# Nanobody mutations against a Clostridium DUF3794 domain-containing protein

Target, a DUF3794 domain-containing protein from Clostridium: MINIYENLIEYSGVSEYIPKDISCYKEFNLESVINLSFDRPKMKEIIKTSIKPKINSTRIINTPTGKSLEGQELTGKKYIIEGQVNIRIDYLSETEDNKVHCTRYKQNFSSGIILHRNIVNNSILIPSIFIEQINAELLSNEQALVITTLLSTVEV

Starting nanobody, numbered sequentially along the chain: QVQLQESGGGLVQPGGSLRLSCAASGRTENIVLASWFRQAPGKEREFVATATWSGGRLFYADSVQGRFTVSRDNAKNTVYLQMNSLKPEDTAVYYCAIQEQISKNRSYRYWGQGTQVTVSS

Computed backbone of the complex, before any changes:
């Protein structure tokens, strides 16, 4: 079978640097379904997706100890990051007016990071959010799917 | 370059099952997303399902939720669409689409040529 169609999609916001040797982190995918408002030109082709993360709040919570379903050691403390990604989609419209149109979307997220047992509630902790990968898919002329792979970290 | 080979379509009675395959070859190490779309005669192409290549994250259109399942065979670089409880409304040409990540900031989307699925008594 030979491919009969291909197109380029650009992304902005993937982190230049992904830290190594981090002891407290959580990697997760965030899926955003973006519906175009009725007064926007309908989409024919996504040309670029831009994403900026933002941390809104953080806290330490107490949790049960033991092992997770994935076998991870549950130390009894988690660091919670509440945040959002601000998504911009640049697209070409079905009207073929040769203009770039855009739509914006905000997707909230929550991430829980397992902390070391020796972390106390008043420790100074430095949170960060990194974008590892962005992908976009046009589901219809009115709907797009954006998948963002996020890495949340906390440094002591 | 990624090359796609779709197979598994055919004629089936309502209530039956089919399994579609989309085999990727060539530069397959950077595939990040696989999707299924379909197009019935006289209609626009519609989304069916999407899966991430590495993480198994799955997204389905409402019309197929609970009846269709996407799966992947890493050894064969193949994505499957298991279609159960088929209805006449599922009659369409089914297309596989793959995205290849060519850099941190860019991907290419590739389409197969499609495979016909016909559901009729």

The structures were computed, and every statement about binding was inferred from them without any measurement.

## CDR3 and the target's N-terminal strand

The first design put tryptophan in place of Gln99 and isoleucine in place of Asn105. Gln99 had hydrogen-bonded to target Tyr11, Glu137 and the Ala136 backbone, while Asn105 had paired with Tyr11 backbone to backbone. The mutations were predicted to impair binding, so the starting nanobody remained the template. Ile105 preserved the pairing. Trp99 lay against target Ile9 and still bonded to Glu137, but lost Tyr11 and Ala136, perhaps because an indole cannot both donate and accept hydrogen bonds as an amide does.

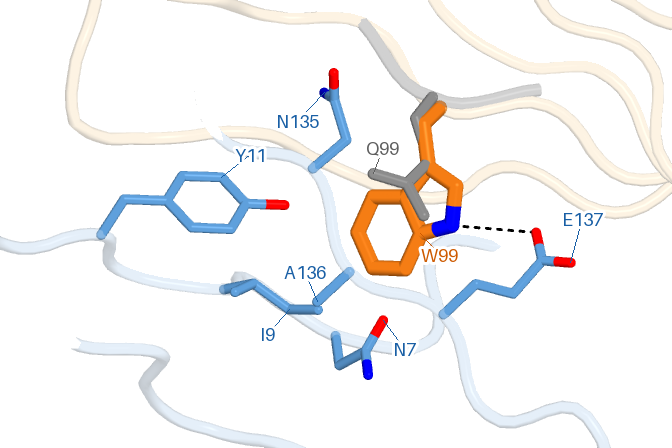
Tryptophan in place of Gln99 near target Ile9, Tyr11, Ala136 and Glu137, with the old side chain gray, the new one orange and the target blue. The close-ups each come from a single predicted structure, whose polar contacts are dashed; the text follows the consensus of the predictions, so the two can differ.

Next, histidine went in place of Lys104, and tryptophan in place of both Asn105 and Arg106. Besides the pairing at 105, the old residues had touched target Val14 and the Glu16 backbone (Lys104) and Leu8 (Arg106). Impaired binding was again predicted. Trp106 spread across target Leu8, Ile9 and Glu10, but His104 lost the hydrogen bond to Glu16. Removing two positive charges near these glutamates may have outweighed the added contact.

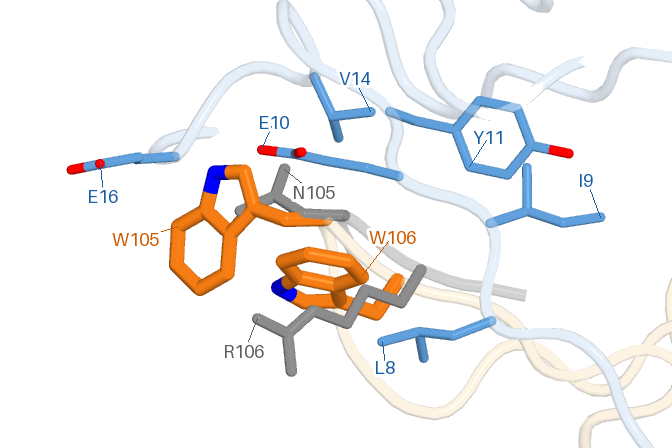
Tryptophan in place of Arg106 and Asn105, beside target Leu8, Ile9, Glu10 and Tyr11.

Another design carried aspartate in place of Asn105, threonine in place of Ser107 and arginine in place of Tyr108. Asn105 and Ser107 had paired with the backbones of target Tyr11 and Ile9, Ser107 had also bonded to and rested on Tyr11, and Tyr108 had covered Leu8. This set was predicted to improve binding and became the template. Those contacts all persisted, while binder Phe59 reached target Leu139 and binder Gln101 lost its bond to Asn135. Threonine's preference for strand conformations may have helped, but the contacts offered no clear explanation.

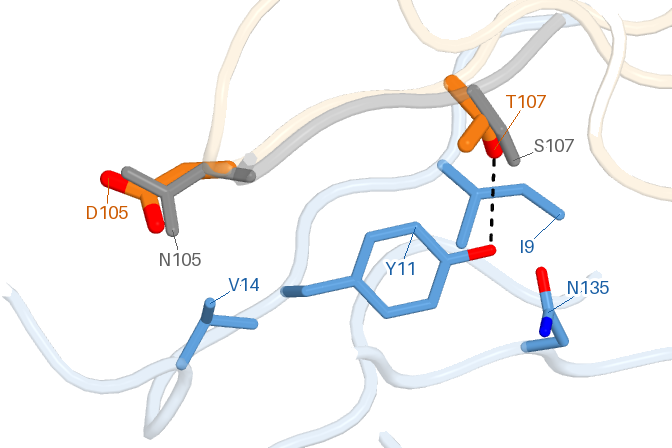
Threonine in place of Ser107 and aspartate in place of Asn105, next to target Ile9 and Tyr11.

Asparagine was then put in place of Arg108, which lay on target Leu8, and tyrosine in place of Arg109, which paired with the Asn7 backbone and formed a salt bridge with Glu137. The pair was predicted to impair binding. Asn108 only grazed the strand, and Tyr109 kept the backbone bond without the salt bridge. Losing either the charge pair or the cover over Leu8 could have been responsible.

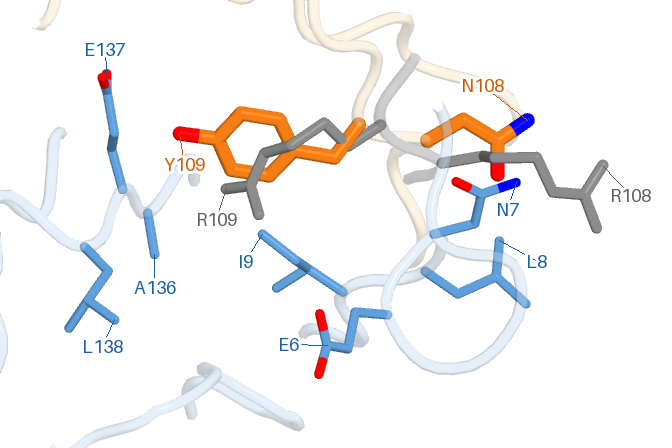
Tyrosine in place of Arg109 and asparagine in place of Arg108, near target Asn7, Leu8 and Glu137.

Threonine in place of Asp105 was combined with lysine in place of Arg109, altering the partners of target Tyr11 and of Asn7 and Glu137, respectively. Predicted binding was essentially unchanged, and the template was retained. Both backbone bonds and the salt bridge survived, suggesting that either basic residue could serve at 109.

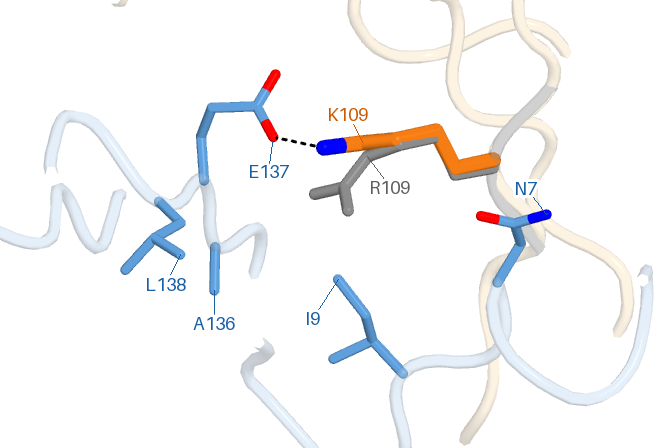
Lysine in place of Arg109, with target Asn7 and Glu137.

## The sheet face around target Asn135 and Glu137

Valine went in place of Leu33, which lay against target Asn135 and Glu137, and glycine in place of Leu58, which only brushed Glu31. No appreciable change in binding was predicted, and neither mutation was kept. Val33 touched only Asn135 and Gly58 made no lasting contact, so the leucines had probably contributed little.

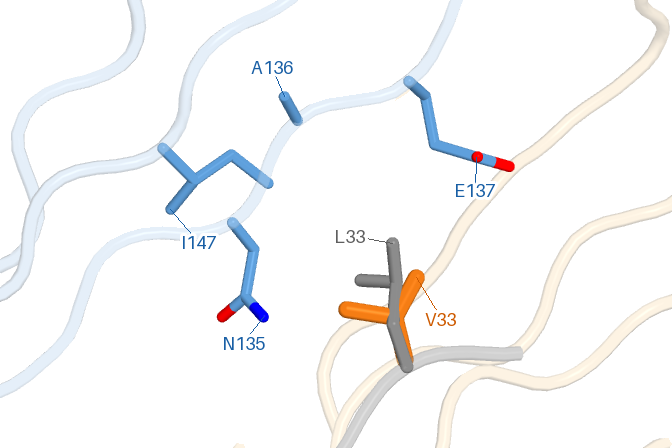
Valine in place of Leu33, facing target Asn135 and Glu137.

The next design had valine in place of Thr50, glutamate in place of Gln99 and lysine in place of Arg108. Thr50 had skimmed target Glu137 and Leu145, Gln99 had bonded to Tyr11 and the Ala136 backbone, and Arg108 had rested on Leu8. Together the mutations were predicted to impair binding. Lys108 stayed on Leu8, but binder Thr107 lost its side-chain bond to Tyr11. Glu99 bonded to target Tyr11 and Asn135 while bringing a negative charge close to Glu137, against which the nonpolar Val50 now pressed. Both changes probably suited that carboxylate poorly.

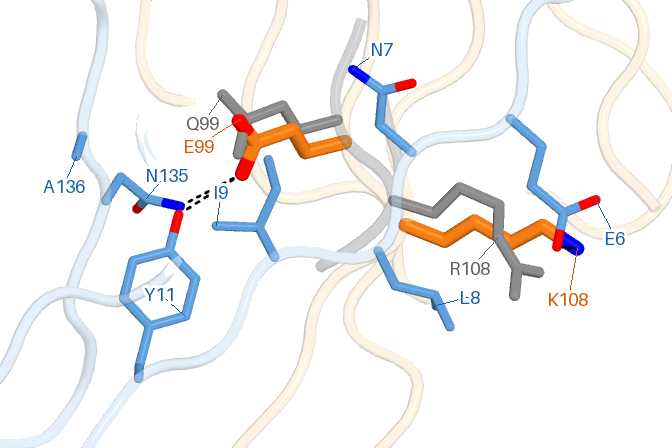
Glutamate in place of Gln99 and lysine in place of Arg108, near target Leu8, Tyr11, Asn135 and Ala136.

Methionine in place of Gln99 was tried with threonine in place of Asp105 and serine in place of Thr107. Gln99 had linked target Tyr11 and Ala136, and the other two had paired with the strand at Tyr11 and Ile9. The prediction was for impaired binding. The strand contacts held, but Met99 made no hydrogen bonds and hardly reached the target, again pointing to the value of the glutamine amide.

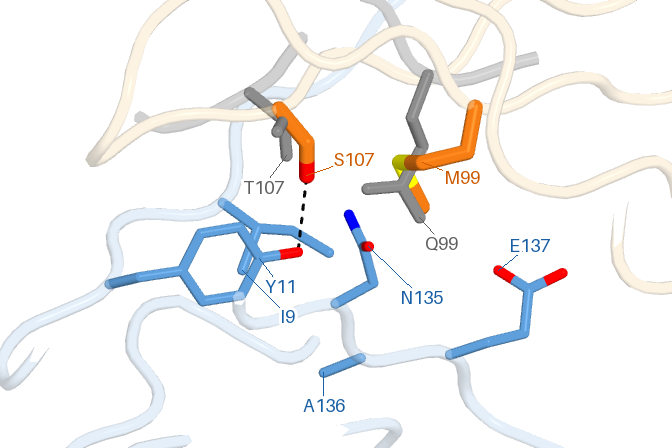
Serine in place of Thr107 and methionine in place of Gln99, with target Ile9, Tyr11, Ala136 and Glu137.

Leucine was placed instead of Val32, and histidine in place of Gln101. Both old residues had lightly touched target Gln133, and Val32 also Asn135. This design was predicted to impair binding. Leu32 remained marginal, whereas His101 gained hydrogen bonds to target Gln133, Asn135 and the Ile134 backbone. The contacts did not explain the result.

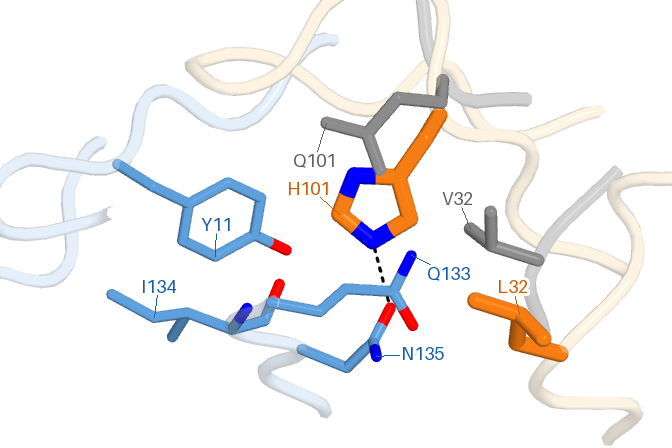
Histidine in place of Gln101 and leucine in place of Val32, beside target Gln133, Ile134 and Asn135.

A further design put phenylalanine in place of Leu33, the neighbor of target Asn135 and Glu137, and arginine in place of Lys104, which touched Val14. Binding was predicted to improve, and both mutations entered the template. Phe33 covered target Asn135, Ala136, Glu137, Leu145 and Ile147, and Arg104 extended to Glu16. The ring probably buried hydrophobic surface that leucine and valine had not reached, although its effect was not separated from that of Arg104.

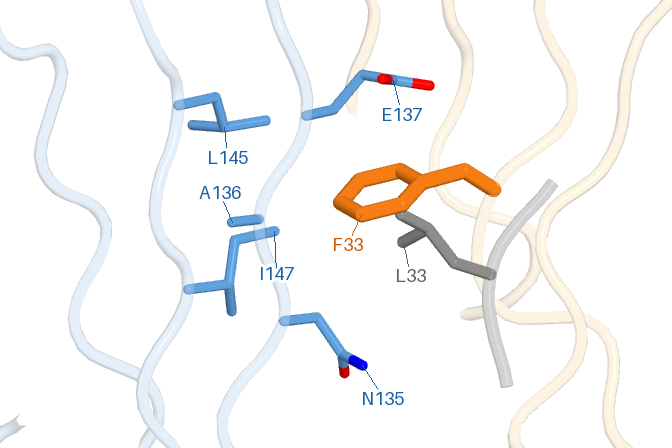
Phenylalanine in place of Leu33, against target Asn135, Ala136, Glu137, Leu145 and Ile147.

## CDR2, CDR1 and the strand pairing

Leucine in place of Phe59 accompanied asparagine in place of Asp105. Phe59 had spanned target Leu139 and Leu145, and Asp105 had paired with Tyr11. The combination was predicted to impair binding. Asn105 kept the pairing, but Leu59 touched only Leu145, making reduced hydrophobic cover a plausible cause.

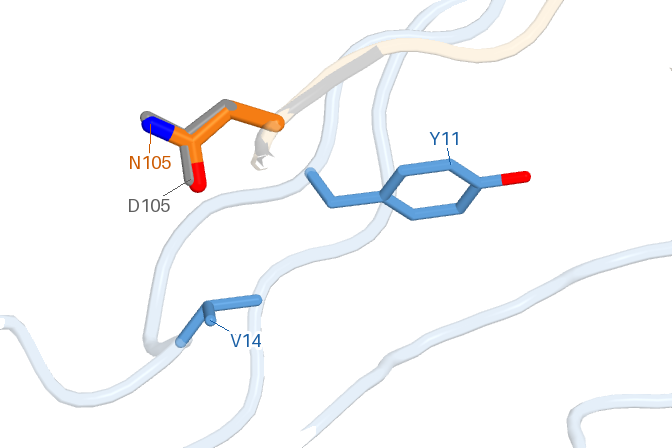
Asparagine in place of Asp105, with target Tyr11 and Val14.

Serine went in place of both Thr52 and Arg57, and lysine in place of Arg109. Thr52 had grazed target Ile147, and the arginines had formed salt bridges with Glu31 and Glu137, respectively. These mutations, too, were predicted to impair binding. Lys109 kept its bridge, but Ser52 lost contact and Ser57 traded Glu31 for target Asn29 and Ile147. Binder Phe33 also lost Ala136 and Glu137. Leaving Glu31 without a partner was a likely cost.

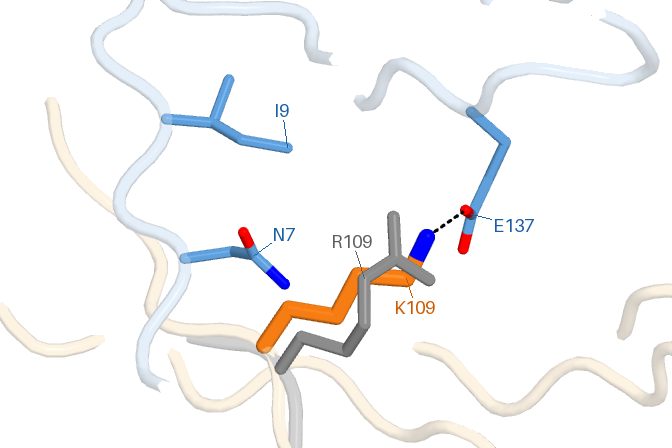
Lysine in place of Arg109, near target Asn7, Ile9 and Glu137.

Glycine in place of Val32 was joined by leucine in place of both Phe33 and Phe59. The old residues had together covered the target from Asn135 to Glu137, along with Leu139, Leu145 and Ile147. Predicted binding was impaired. Gly32 scarcely touched the target, Leu33 retained only Glu137 and Leu59 only Leu145, so the smaller side chains probably left too much of the sheet exposed.

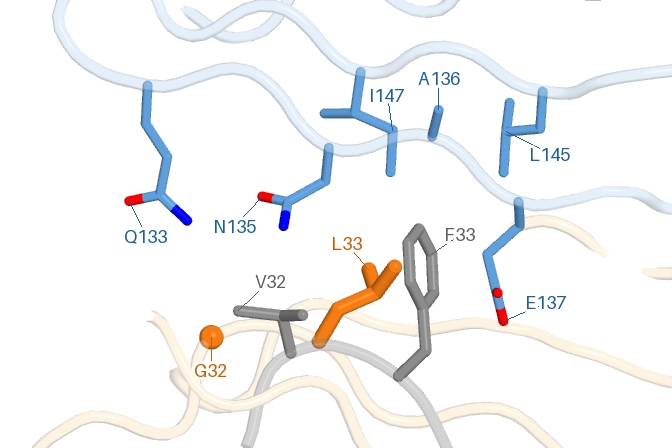
Leucine in place of Phe33 and glycine in place of Val32, facing target Asn135, Glu137, Leu145 and Ile147.

Glycine was next put in place of Ala34, glutamine in place of Glu100 and threonine in place of Asp105. Only Asp105 had made steady contact, through its backbone with target Tyr11. The design was predicted to improve binding and was adopted as the template. The mutated positions gained no contacts, though binder Arg104 bonded to the backbone of target Ser15. Shedding two negative charges near an acidic surface, or a shift in loop shape, may have helped. Thr105 had appeared earlier without benefit, so it could not be credited alone.

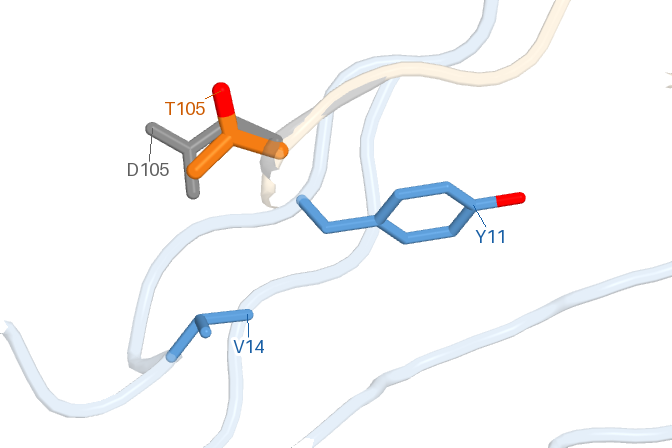
Threonine in place of Asp105, beside target Tyr11 and Val14.

Threonine in place of Gly55, which had no stable contact, was tested with serine in place of Arg57 and lysine in place of Arg109, the salt-bridge partners of target Glu31 and Glu137. Binding was predicted to stay about the same, and the template was kept. Lys109 preserved its bridge. Thr55 settled against target Asn29, Glu31 and Ile147, and both it and Ser57 hydrogen-bonded to Glu31, which may have compensated for the missing arginine.

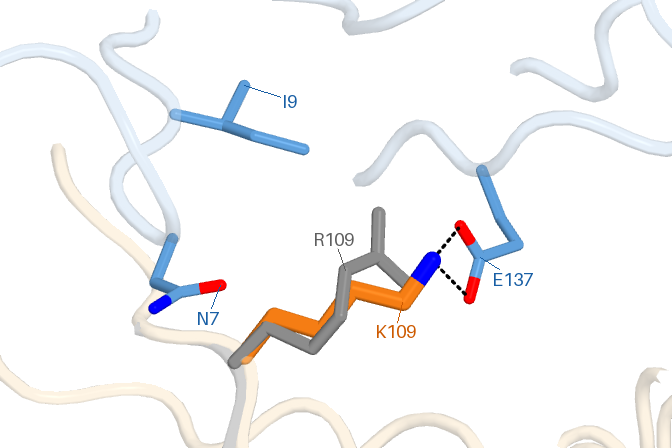
Lysine in place of Arg109, shown with target Asn7 and Glu137.

## The assembled interface

The best design carried Phe33, Gly34, Gln100, Arg104, Thr105, Thr107 and Arg108. It was predicted to bind far better than the starting nanobody, with a confidently modelled interface.

Final nanobody: QVQLQESGGGLVQPGGSLRLSCAASGRTENIVFGSWFRQAPGKEREFVATATWSGGRLFYADSVQGRFTVSRDNAKNTVYLQMNSLKPEDTAVYYCAIQQQISRTRTRRYWGQGTQVTVSS

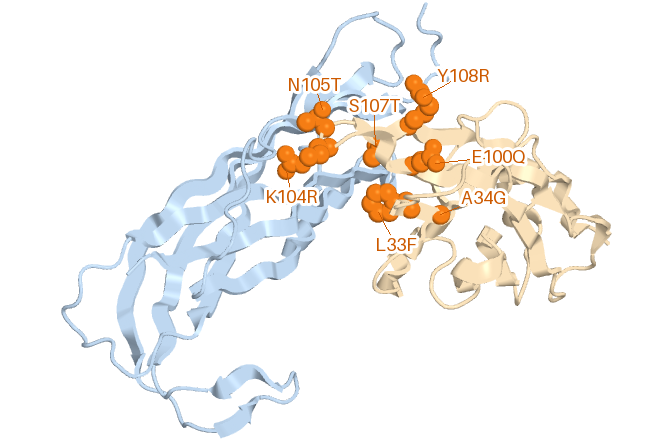
The final complex, with the target pale blue, the binder pale orange and the side chains that differ from the start as orange spheres.

The predictions favored a CDR3 that paired with the target's N-terminal strand, joining the backbones of binder positions 105, 107 and 109 to target Tyr11, Ile9 and Asn7. The pairing at 105 tolerated varied side chains, while a small hydroxyl residue suited 107 and a long side chain at 108 covered Leu8. On the sheet, the favored binder residues were phenylalanines at 33 and 59, over target Leu139, Leu145 and Ile147, with valine at 32 beside Asn135.

The target's glutamates called for complementary partners. Glu137 was met by binder Ser35, the neutral amide of Gln99 and a basic residue at 109. Target Glu10 paired with binder Arg106, and Glu31 with Arg57 or hydroxyl groups at 55 and 57, while binder Arg104 reached the loop around Ser15. Although mutations were always tested in groups, the predictions argued against replacing Gln99 with an acidic or hydrophobic residue, shrinking either phenylalanine, or removing a salt bridge without compensation.